Q: The target is a DUF3791 domain-containing protein from Oscillospiraceae, with this sequence: MDAFEYSESDVLYTQLSLFQKFMKRHSLDKMTALQLFEENEVFEILSDCCESVQLDGDGEILNDIDALLRNNGVTIE

The starting binder is a nanobody, numbered sequentially rather than by an antibody scheme: QVQLQESGGGLVQPGGSLRLSCAASGLTSIFYEISWYRQAPGKERELVATTLSSGSRPQYADSVKGRFTISRDNAKNTVSLQMNSLKPEDTAVYYCNLIQFKGGKDEEYWGQGTQVTVSS

Computed backbone of the complex, before any changes:
Amino acid sequence: MDAFEYSESDVLYTQLSLFQKFMKRHSLDKMTALQLFEENEVFEILSDCCESVQLDGDGEILNDIDALLRNNGVTIE
Amino acid sequence: QVQLQESGGGLVQPGGSLRLSCAASGLTSIFYEISWYRQAPGKERELVATTLSSGSRPQYADSVKGRFTISRDNAKNTVSLQMNSLKPEDTAVYYCNLIQFKGGKDEEYWGQGTQVTVSS
Repeated sequence: MDAFEYSESDVLYTQLSLFQKFMKRHSLDKMTALQLFEENEVFEILSDCCESVQLDGDGEILNDIDALLRNNGVTIE
Repeated sequence: QVQLQESGGGLVQPGGSLRLSCAASGLTSIFYEISWYRQAPGKERELVATTLSSGSRPQYADSVKGRFTISRDNAKNTVSLQMNSLKPEDTAVYYCNLIQFKGGKDEEYWGQGTQVTVSS
């Protein structure tokens, strides 16, 4: 019971932390960064973490997000 | 190292259905894209369907839209291709492809292929 609520809170924290760091890394305003995350399913992927994948540090996750976005044709500096 | 295990291929009559599955193991990133490709004899390999690890917003080749559905089983890190209303021109070896986004790079992996034959 409480394990599901704990896991969901950890996911939300991770989503918000990574979103804020992504904005800072790329000097993006909130609406632009939100659109990029929504159009490329980043929040959904972060929410769907499975036990078979351990979370790395935030910097490594951001590098992975950047690679995904570039693969989808997004140009970010 | 990521490994892909395909299943579900076989022989089916026109109008029939098959369900292919691709199970991934060894993933080190939650960011990956899984695609199905197919290759008929004498033809180049072509993309059939693709989806991201979340399973949202799948994309399809025009030749299979409305007949094939790609979906994800979160519990097993598997992606399935439901193929309905099969036609002889769907006959091919179907391959699972995975691109993992790790360390700022894309890493591509292929399965061994599974034969789908649509014939009366």

Where do they meet?

A: On a mostly helical surface of the target, where hydrophobic residues such as I45, L46, I61, I65 and L68 lie among acidic ones, including E41, E44, D48 and D64. The binder's CDR1 rests on the hydrophobic patch, CDR2 lies around target E41, and CDR3 reaches the stretch from D64 to N71. All structures and binding effects here are computed, and experiments would be needed to confirm them.

Q: The first trial changes the binder with F31→M, S56→K and K105→M. What happens?

A: Predicted binding is much weaker, and no reliable complex emerges. F31 in CDR1 normally sits against target I45, I61, D64 and I65, while S56 touches E41 and K105 only grazes A67. A flexible methionine may fill the patch less well than a ring, but the changes cannot be judged separately.

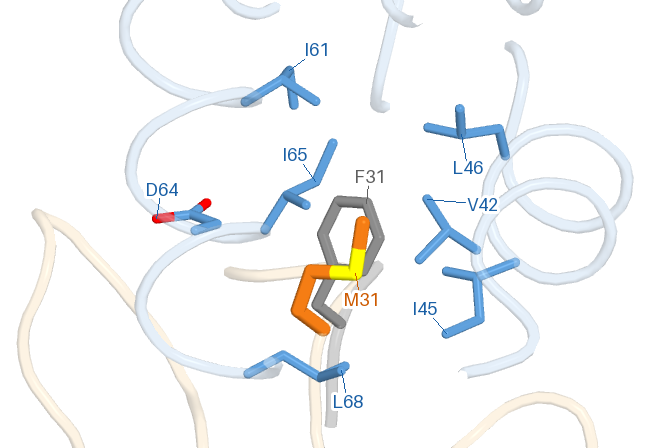
F31→M near target I45, I61 and I65, with the old side chain gray, the new one orange and target residues blue. Each close-up shows one of several predicted models, with close polar atoms joined by dashes; only those that persist from model to model count as bonds in the text.

Q: What about I30→S, L52→R, R57→W and D106→L?

A: This variant is expected to be a far weaker binder, with an uncertain position on the target. I30 ordinarily packs against target I45, L46, C49 and V53, and L52 against N40, E41 and L68. Making both polar plausibly costs hydrophobic contact, and R57's hydrogen bonds to the E38 and E39 backbone are also at stake.

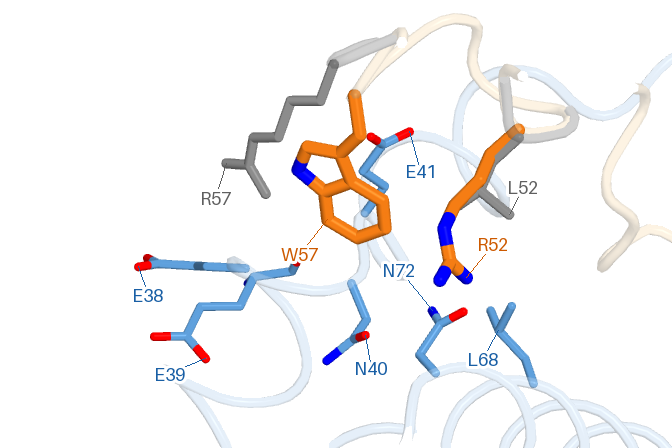
R57→W and L52→R laid onto the earlier design's pose, near target E38, E39, E41 and L68.

Q: And I30→M, S56→H, R57→W and G104→L?

A: The set is predicted to be tolerated, with binding about the same, so the starting design stays. M30 keeps target L46 and C49, trading I45 and V53 for L55. H56 leaves E41 to touch E44 and hydrogen-bond to D48. W57 gives up the arginine's bonds but makes a backbone hydrogen bond to E41, while L104 loses the glycine's bond to R70. Gains and losses may roughly cancel.

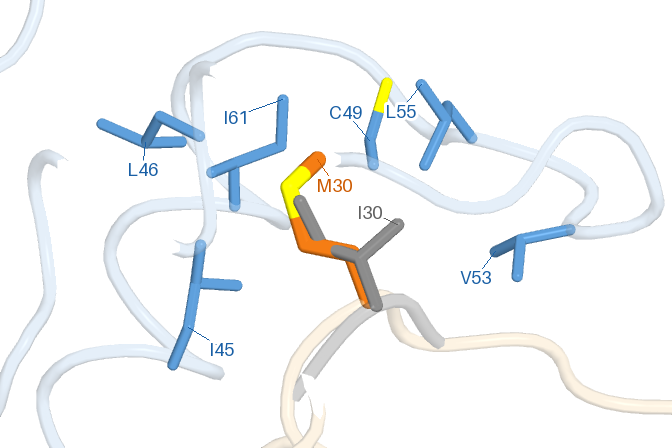
I30→M among target I45, L46, C49, V53 and L55.

Q: How do F31→Y, L52→R, S53→T and R57→G fare?

A: They are predicted to be very damaging, leaving no dependable pose. Tyrosine brings a hydroxyl to F31's largely nonpolar surroundings, arginine puts a charge where L52 meets target L68, and glycine removes the side chain lying along E39 and E41. Any of these could contribute.

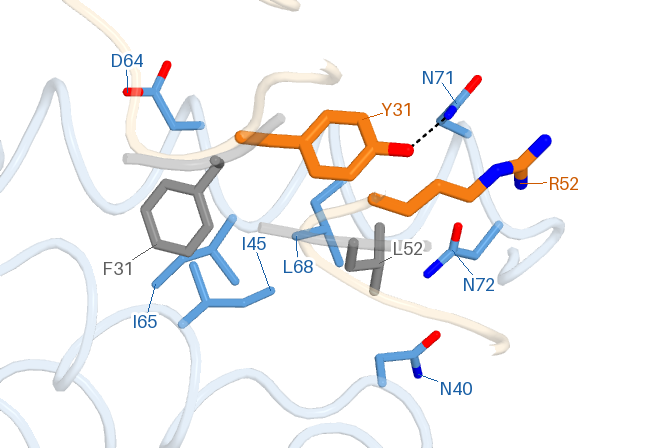
F31→Y and L52→R near target N40, I45, I65 and L68.

Q: What does D106→N do alone?

A: Predicted binding is stronger, making this the best design so far. D106 in CDR3 hardly reaches target N71, whereas N106 hydrogen-bonds to it. An amide can both donate and accept hydrogen bonds, and shedding a negative charge may also help near an acidic target.

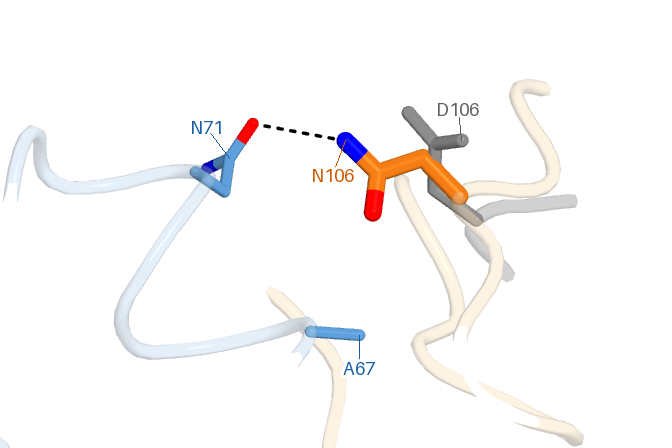
D106→N beside target A67 and N71.

Q: With N106 in place, what of S29→Y, I30→T, F31→L and G103→L?

A: A much weaker binder is expected, and its placement is unresolved. Threonine is more polar than I30 and leucine smaller than F31, so both may cover the target's I45 patch less well. Leucine at 103 could also disturb the backbone that hydrogen-bonds to target D64.

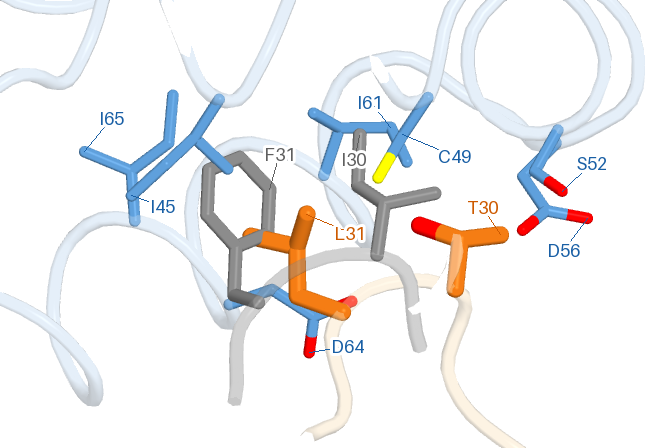
F31→L and I30→T near target I45, C49, I61 and I65.

Q: Next come S54→K, F101→V and K105→I.

A: These are predicted to be advantageous, and the variant becomes the best design so far. K54 in CDR2 keeps the serine's packing on target E41, E44 and I45, bonds to E41 through its backbone, and adds a salt bridge to D48. V101 touches D64 and A67, giving up L68 and N71, while I105 makes no lasting contact. Binder E33 shifts from N71 to L68 and N72. The salt bridge is a plausible contributor, though this trial does not isolate it.

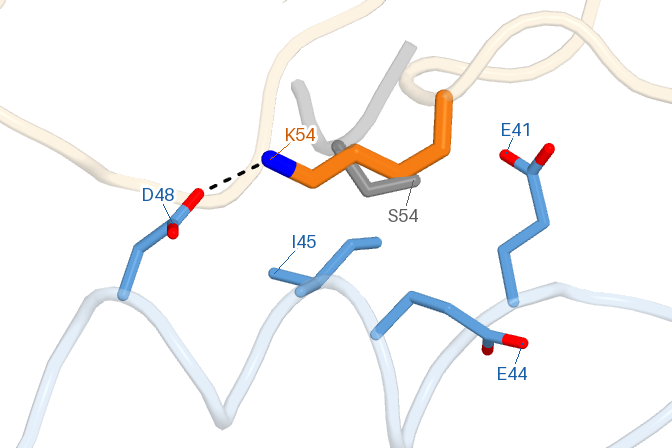
S54→K beside target E41, E44, I45 and D48.

Q: From there, what about S56→N, G103→Y, G104→D and N106→S?

A: Predicted binding is far weaker, with no trustworthy arrangement of the pair. Both glycines had backbone hydrogen bonds to target D64, S56 bonded to E41, and N106 to N71. A bulky tyrosine may distort CDR3, and the new aspartate could be repelled by D64.

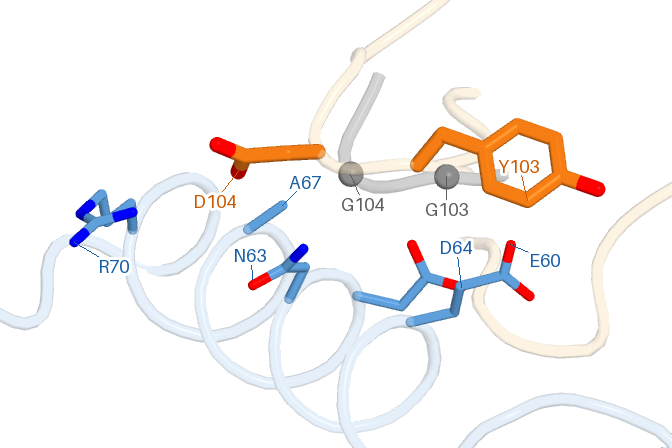
G104→D and G103→Y near target E60, D64, A67 and R70.

Q: And E33→K by itself?

A: That is expected to give a weaker binder. E33 in CDR1 packs against target L68 and hydrogen-bonds to N72, whereas K33 only bonds to the backbone of N71. In this setting, the lost contacts seem to outweigh any benefit from positive charge.

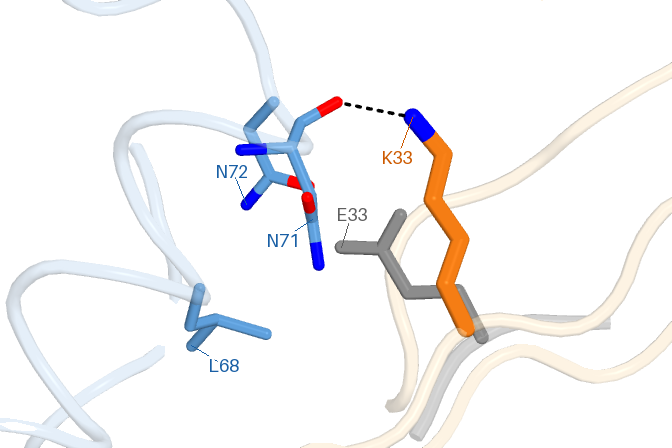
E33→K beside target L68, N71 and N72.

Q: What happens with L52→G?

A: The change is predicted to be damaging. In the best design so far, L52 rests against target N40, E41 and N72, and glycine keeps none of these contacts. That suggests the leucine fills useful space, although glycine may also loosen CDR2.

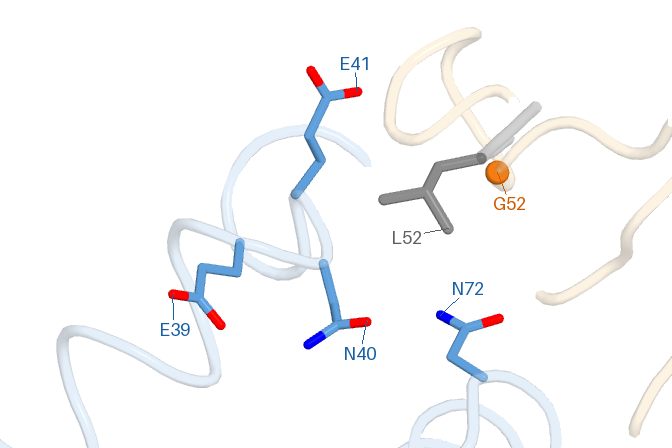
L52→G near target E39, N40, E41 and N72.

Q: What if K54→S restores the original serine?

A: Predicted binding is much weaker. Serine hydrogen-bonds to target E41 but loses the D48 salt bridge and the packing along E41, E44 and I45. Binder E33 also lets go of L68 and N72, and S53 of E41, though R57 gains a backbone bond to E41. In this design, the lysine appears to support contacts beyond its own.

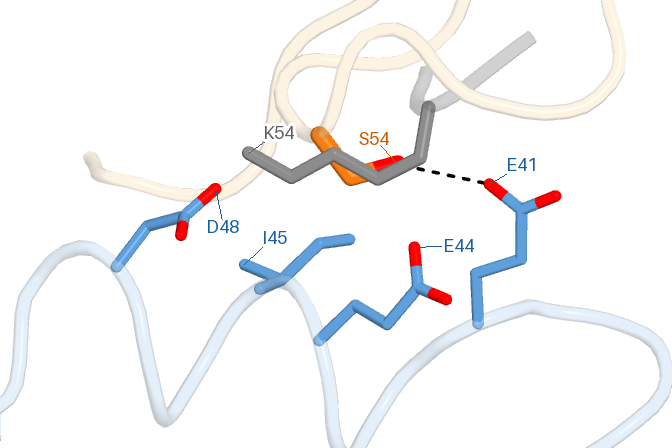
K54→S beside target E41, E44, I45 and D48.

Q: How about I30→Y, F31→I, L52→T and G55→E?

A: The combination is predicted to be highly damaging, and no convincing complex forms. It reshapes both CDR1 residues that lie on target I45 and shortens L52. It also places a negative charge where G55's backbone bonds to target E41, which may cause repulsion.

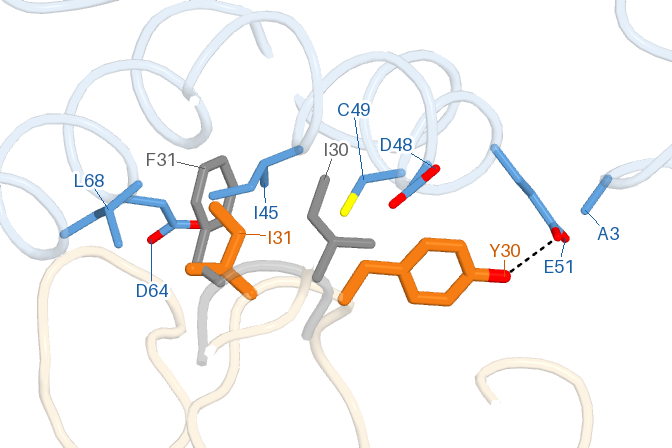
F31→I and I30→Y near target I45, C49, D64 and L68.

Q: And I30→P, E33→K, K54→S and G55→S?

A: Here a far weaker binder is expected, without a settled pose. E33→K and K54→S each weaken predicted binding alone in this design. Proline may additionally bend CDR1 away from target I45 and L46, and serine may restrict the glycine backbone that meets E41.

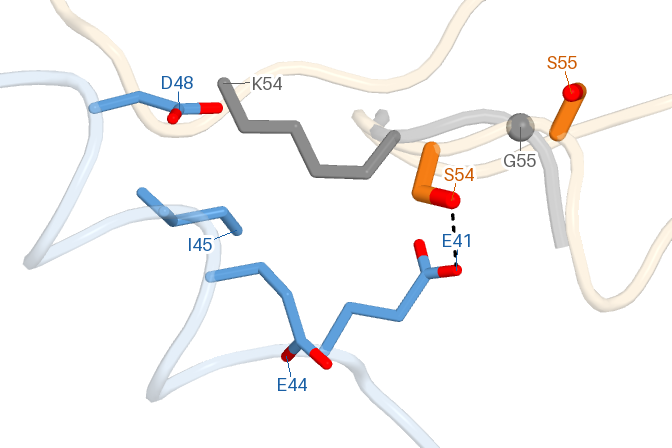
K54→S and G55→S near target E41, E44 and D48.

Q: What about F31→W with E33→K and K54→S?

A: Predicted binding is again much weaker. W31 spreads onto target V42, L46 and L68, but leaves I61, and binder I30 loses L46. K33 trades L68 and N72 for the N71 backbone, and S54 lacks the D48 salt bridge. The larger ring's wider reach does not rescue the set, though its own effect is unclear.

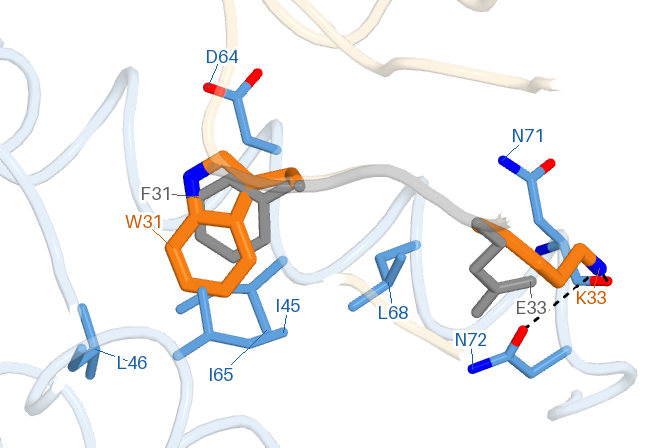
F31→W and E33→K near target I45, L46, L68 and N71.

Q: Then I30→V, K54→T, S56→R and G103→A?

A: Together they are predicted to be strongly damaging, and the binding mode is uncertain. Threonine cannot make K54's salt bridge to target D48, and valine offers less surface to I45 and L46. S56's bonds to E41 and G103's bond to D64 could also suffer.

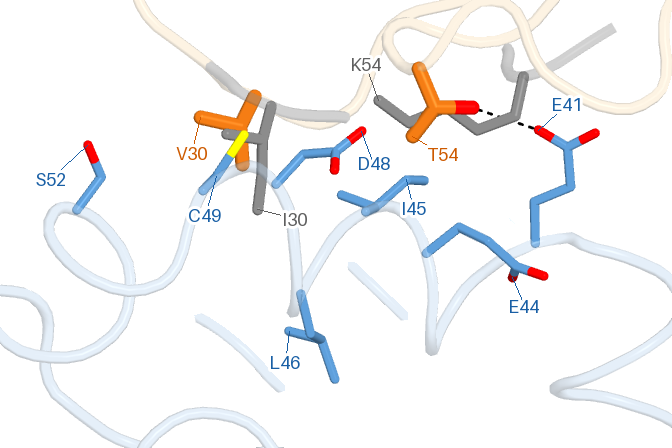
K54→T and I30→V near target E41, I45, L46 and D48.

Q: What comes of E33→K, K54→S, V101→F and N106→D?

A: This is expected to be a stronger binder, and it becomes the best design so far. K33 now hydrogen-bonds to both target N71 and N72. F101 regains L68 and N71, which valine does not reach, and D106 keeps the bond to N71. S54 gives up the D48 salt bridge but bonds to E41 through both side chain and backbone, while R57 also engages E41.

Since E33→K and K54→S each weaken predicted binding alone, their effects appear to depend on their neighbors. Perhaps F101 and D106 help position K33, but no variant separates those contributions.

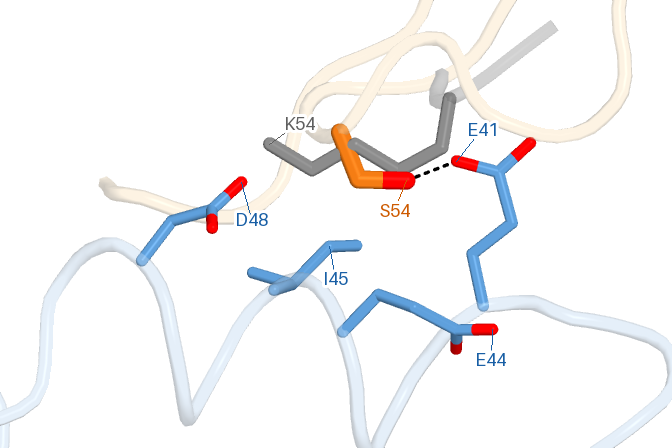
K54→S with target E41, E44, I45 and D48.

Q: On that design, what do L52→K, R57→W, I105→Q and D106→R do?

A: Predicted binding is far weaker, and the nanobody cannot be placed reliably. Lysine puts a charge at L52's contact with target L68, tryptophan replaces the arginine bonded to the E38 backbone, and R106 may disrupt the link to N71. R57→W also belongs to an earlier tolerated set, so it need not be the cause.

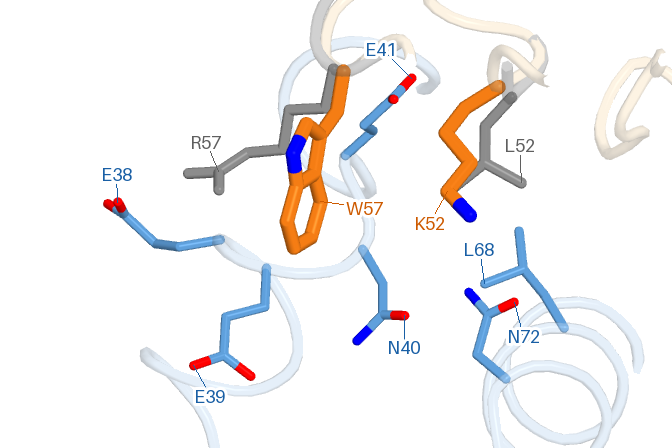
R57→W and L52→K overlaid on the earlier design's pose, beside target E38, N40, E41 and L68.

Q: And S29→V, L52→F, S54→K and G104→N?

A: They are predicted to be severely damaging, with no clear bound pose. Phenylalanine may crowd L52's space by target N40, E41 and L68, and asparagine may alter G104's backbone bonds to D64 and R70. Lysine at 54 is favorable in another setting, so its role here is uncertain.

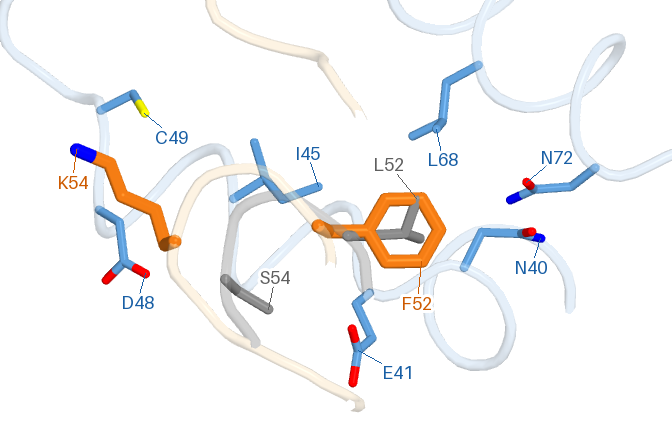
L52→F and S54→K near target N40, E41, D48 and L68.

Q: Which design comes out best overall?

A: The one made by E33→K, K54→S, V101→F and N106→D, with this sequence: QVQLQESGGGLVQPGGSLRLSCAASGLTSIFYKISWYRQAPGKERELVATTLSSGSRPQYADSVKGRFTISRDNAKNTVSLQMNSLKPEDTAVYYCNLIQFKGGIDEEYWGQGTQVTVSS

Its predicted binding is much stronger than the starting design's, and its interface is modelled with confidence. After the reversions, only E33→K and K105→I distinguish it from the start. I105 merely brushes target A67, so direct contacts do not explain any contribution it makes.

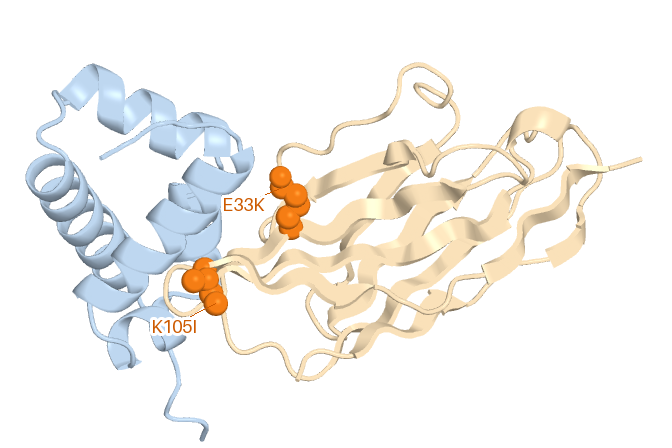
The final complex, with the target pale blue, the binder pale orange and side chains that differ from the start as orange spheres.

Q: So what does this target want from a binder?

A: The predictions favor hydrophobic side chains at binder positions 30 and 31, with isoleucine and phenylalanine covering the target's I45 patch. They also favor leucine at 52 and, in the best design, phenylalanine at 101, both against target L68.

Around that core, they favor hydrogen bonds: S54, G55 and R57 to target E41, the backbone of G103 and G104 to D64, and K33 and D106 to the N71 and N72 region. Binder K102 adds a salt bridge to target D56.

Positions 33, 54, 101 and 106 are best chosen together: the predictions favor E33 and K54 alongside V101 and N106, but prefer K33 and S54 with F101 and D106. They argue against removing L52's side chain and, less directly, against polar residues in the core, replacing F31 or G103, or adding acidic residues beside target E41 and D64. Those last cautions rest on grouped changes, and the target's acidity alone does not make every added lysine or arginine favorable.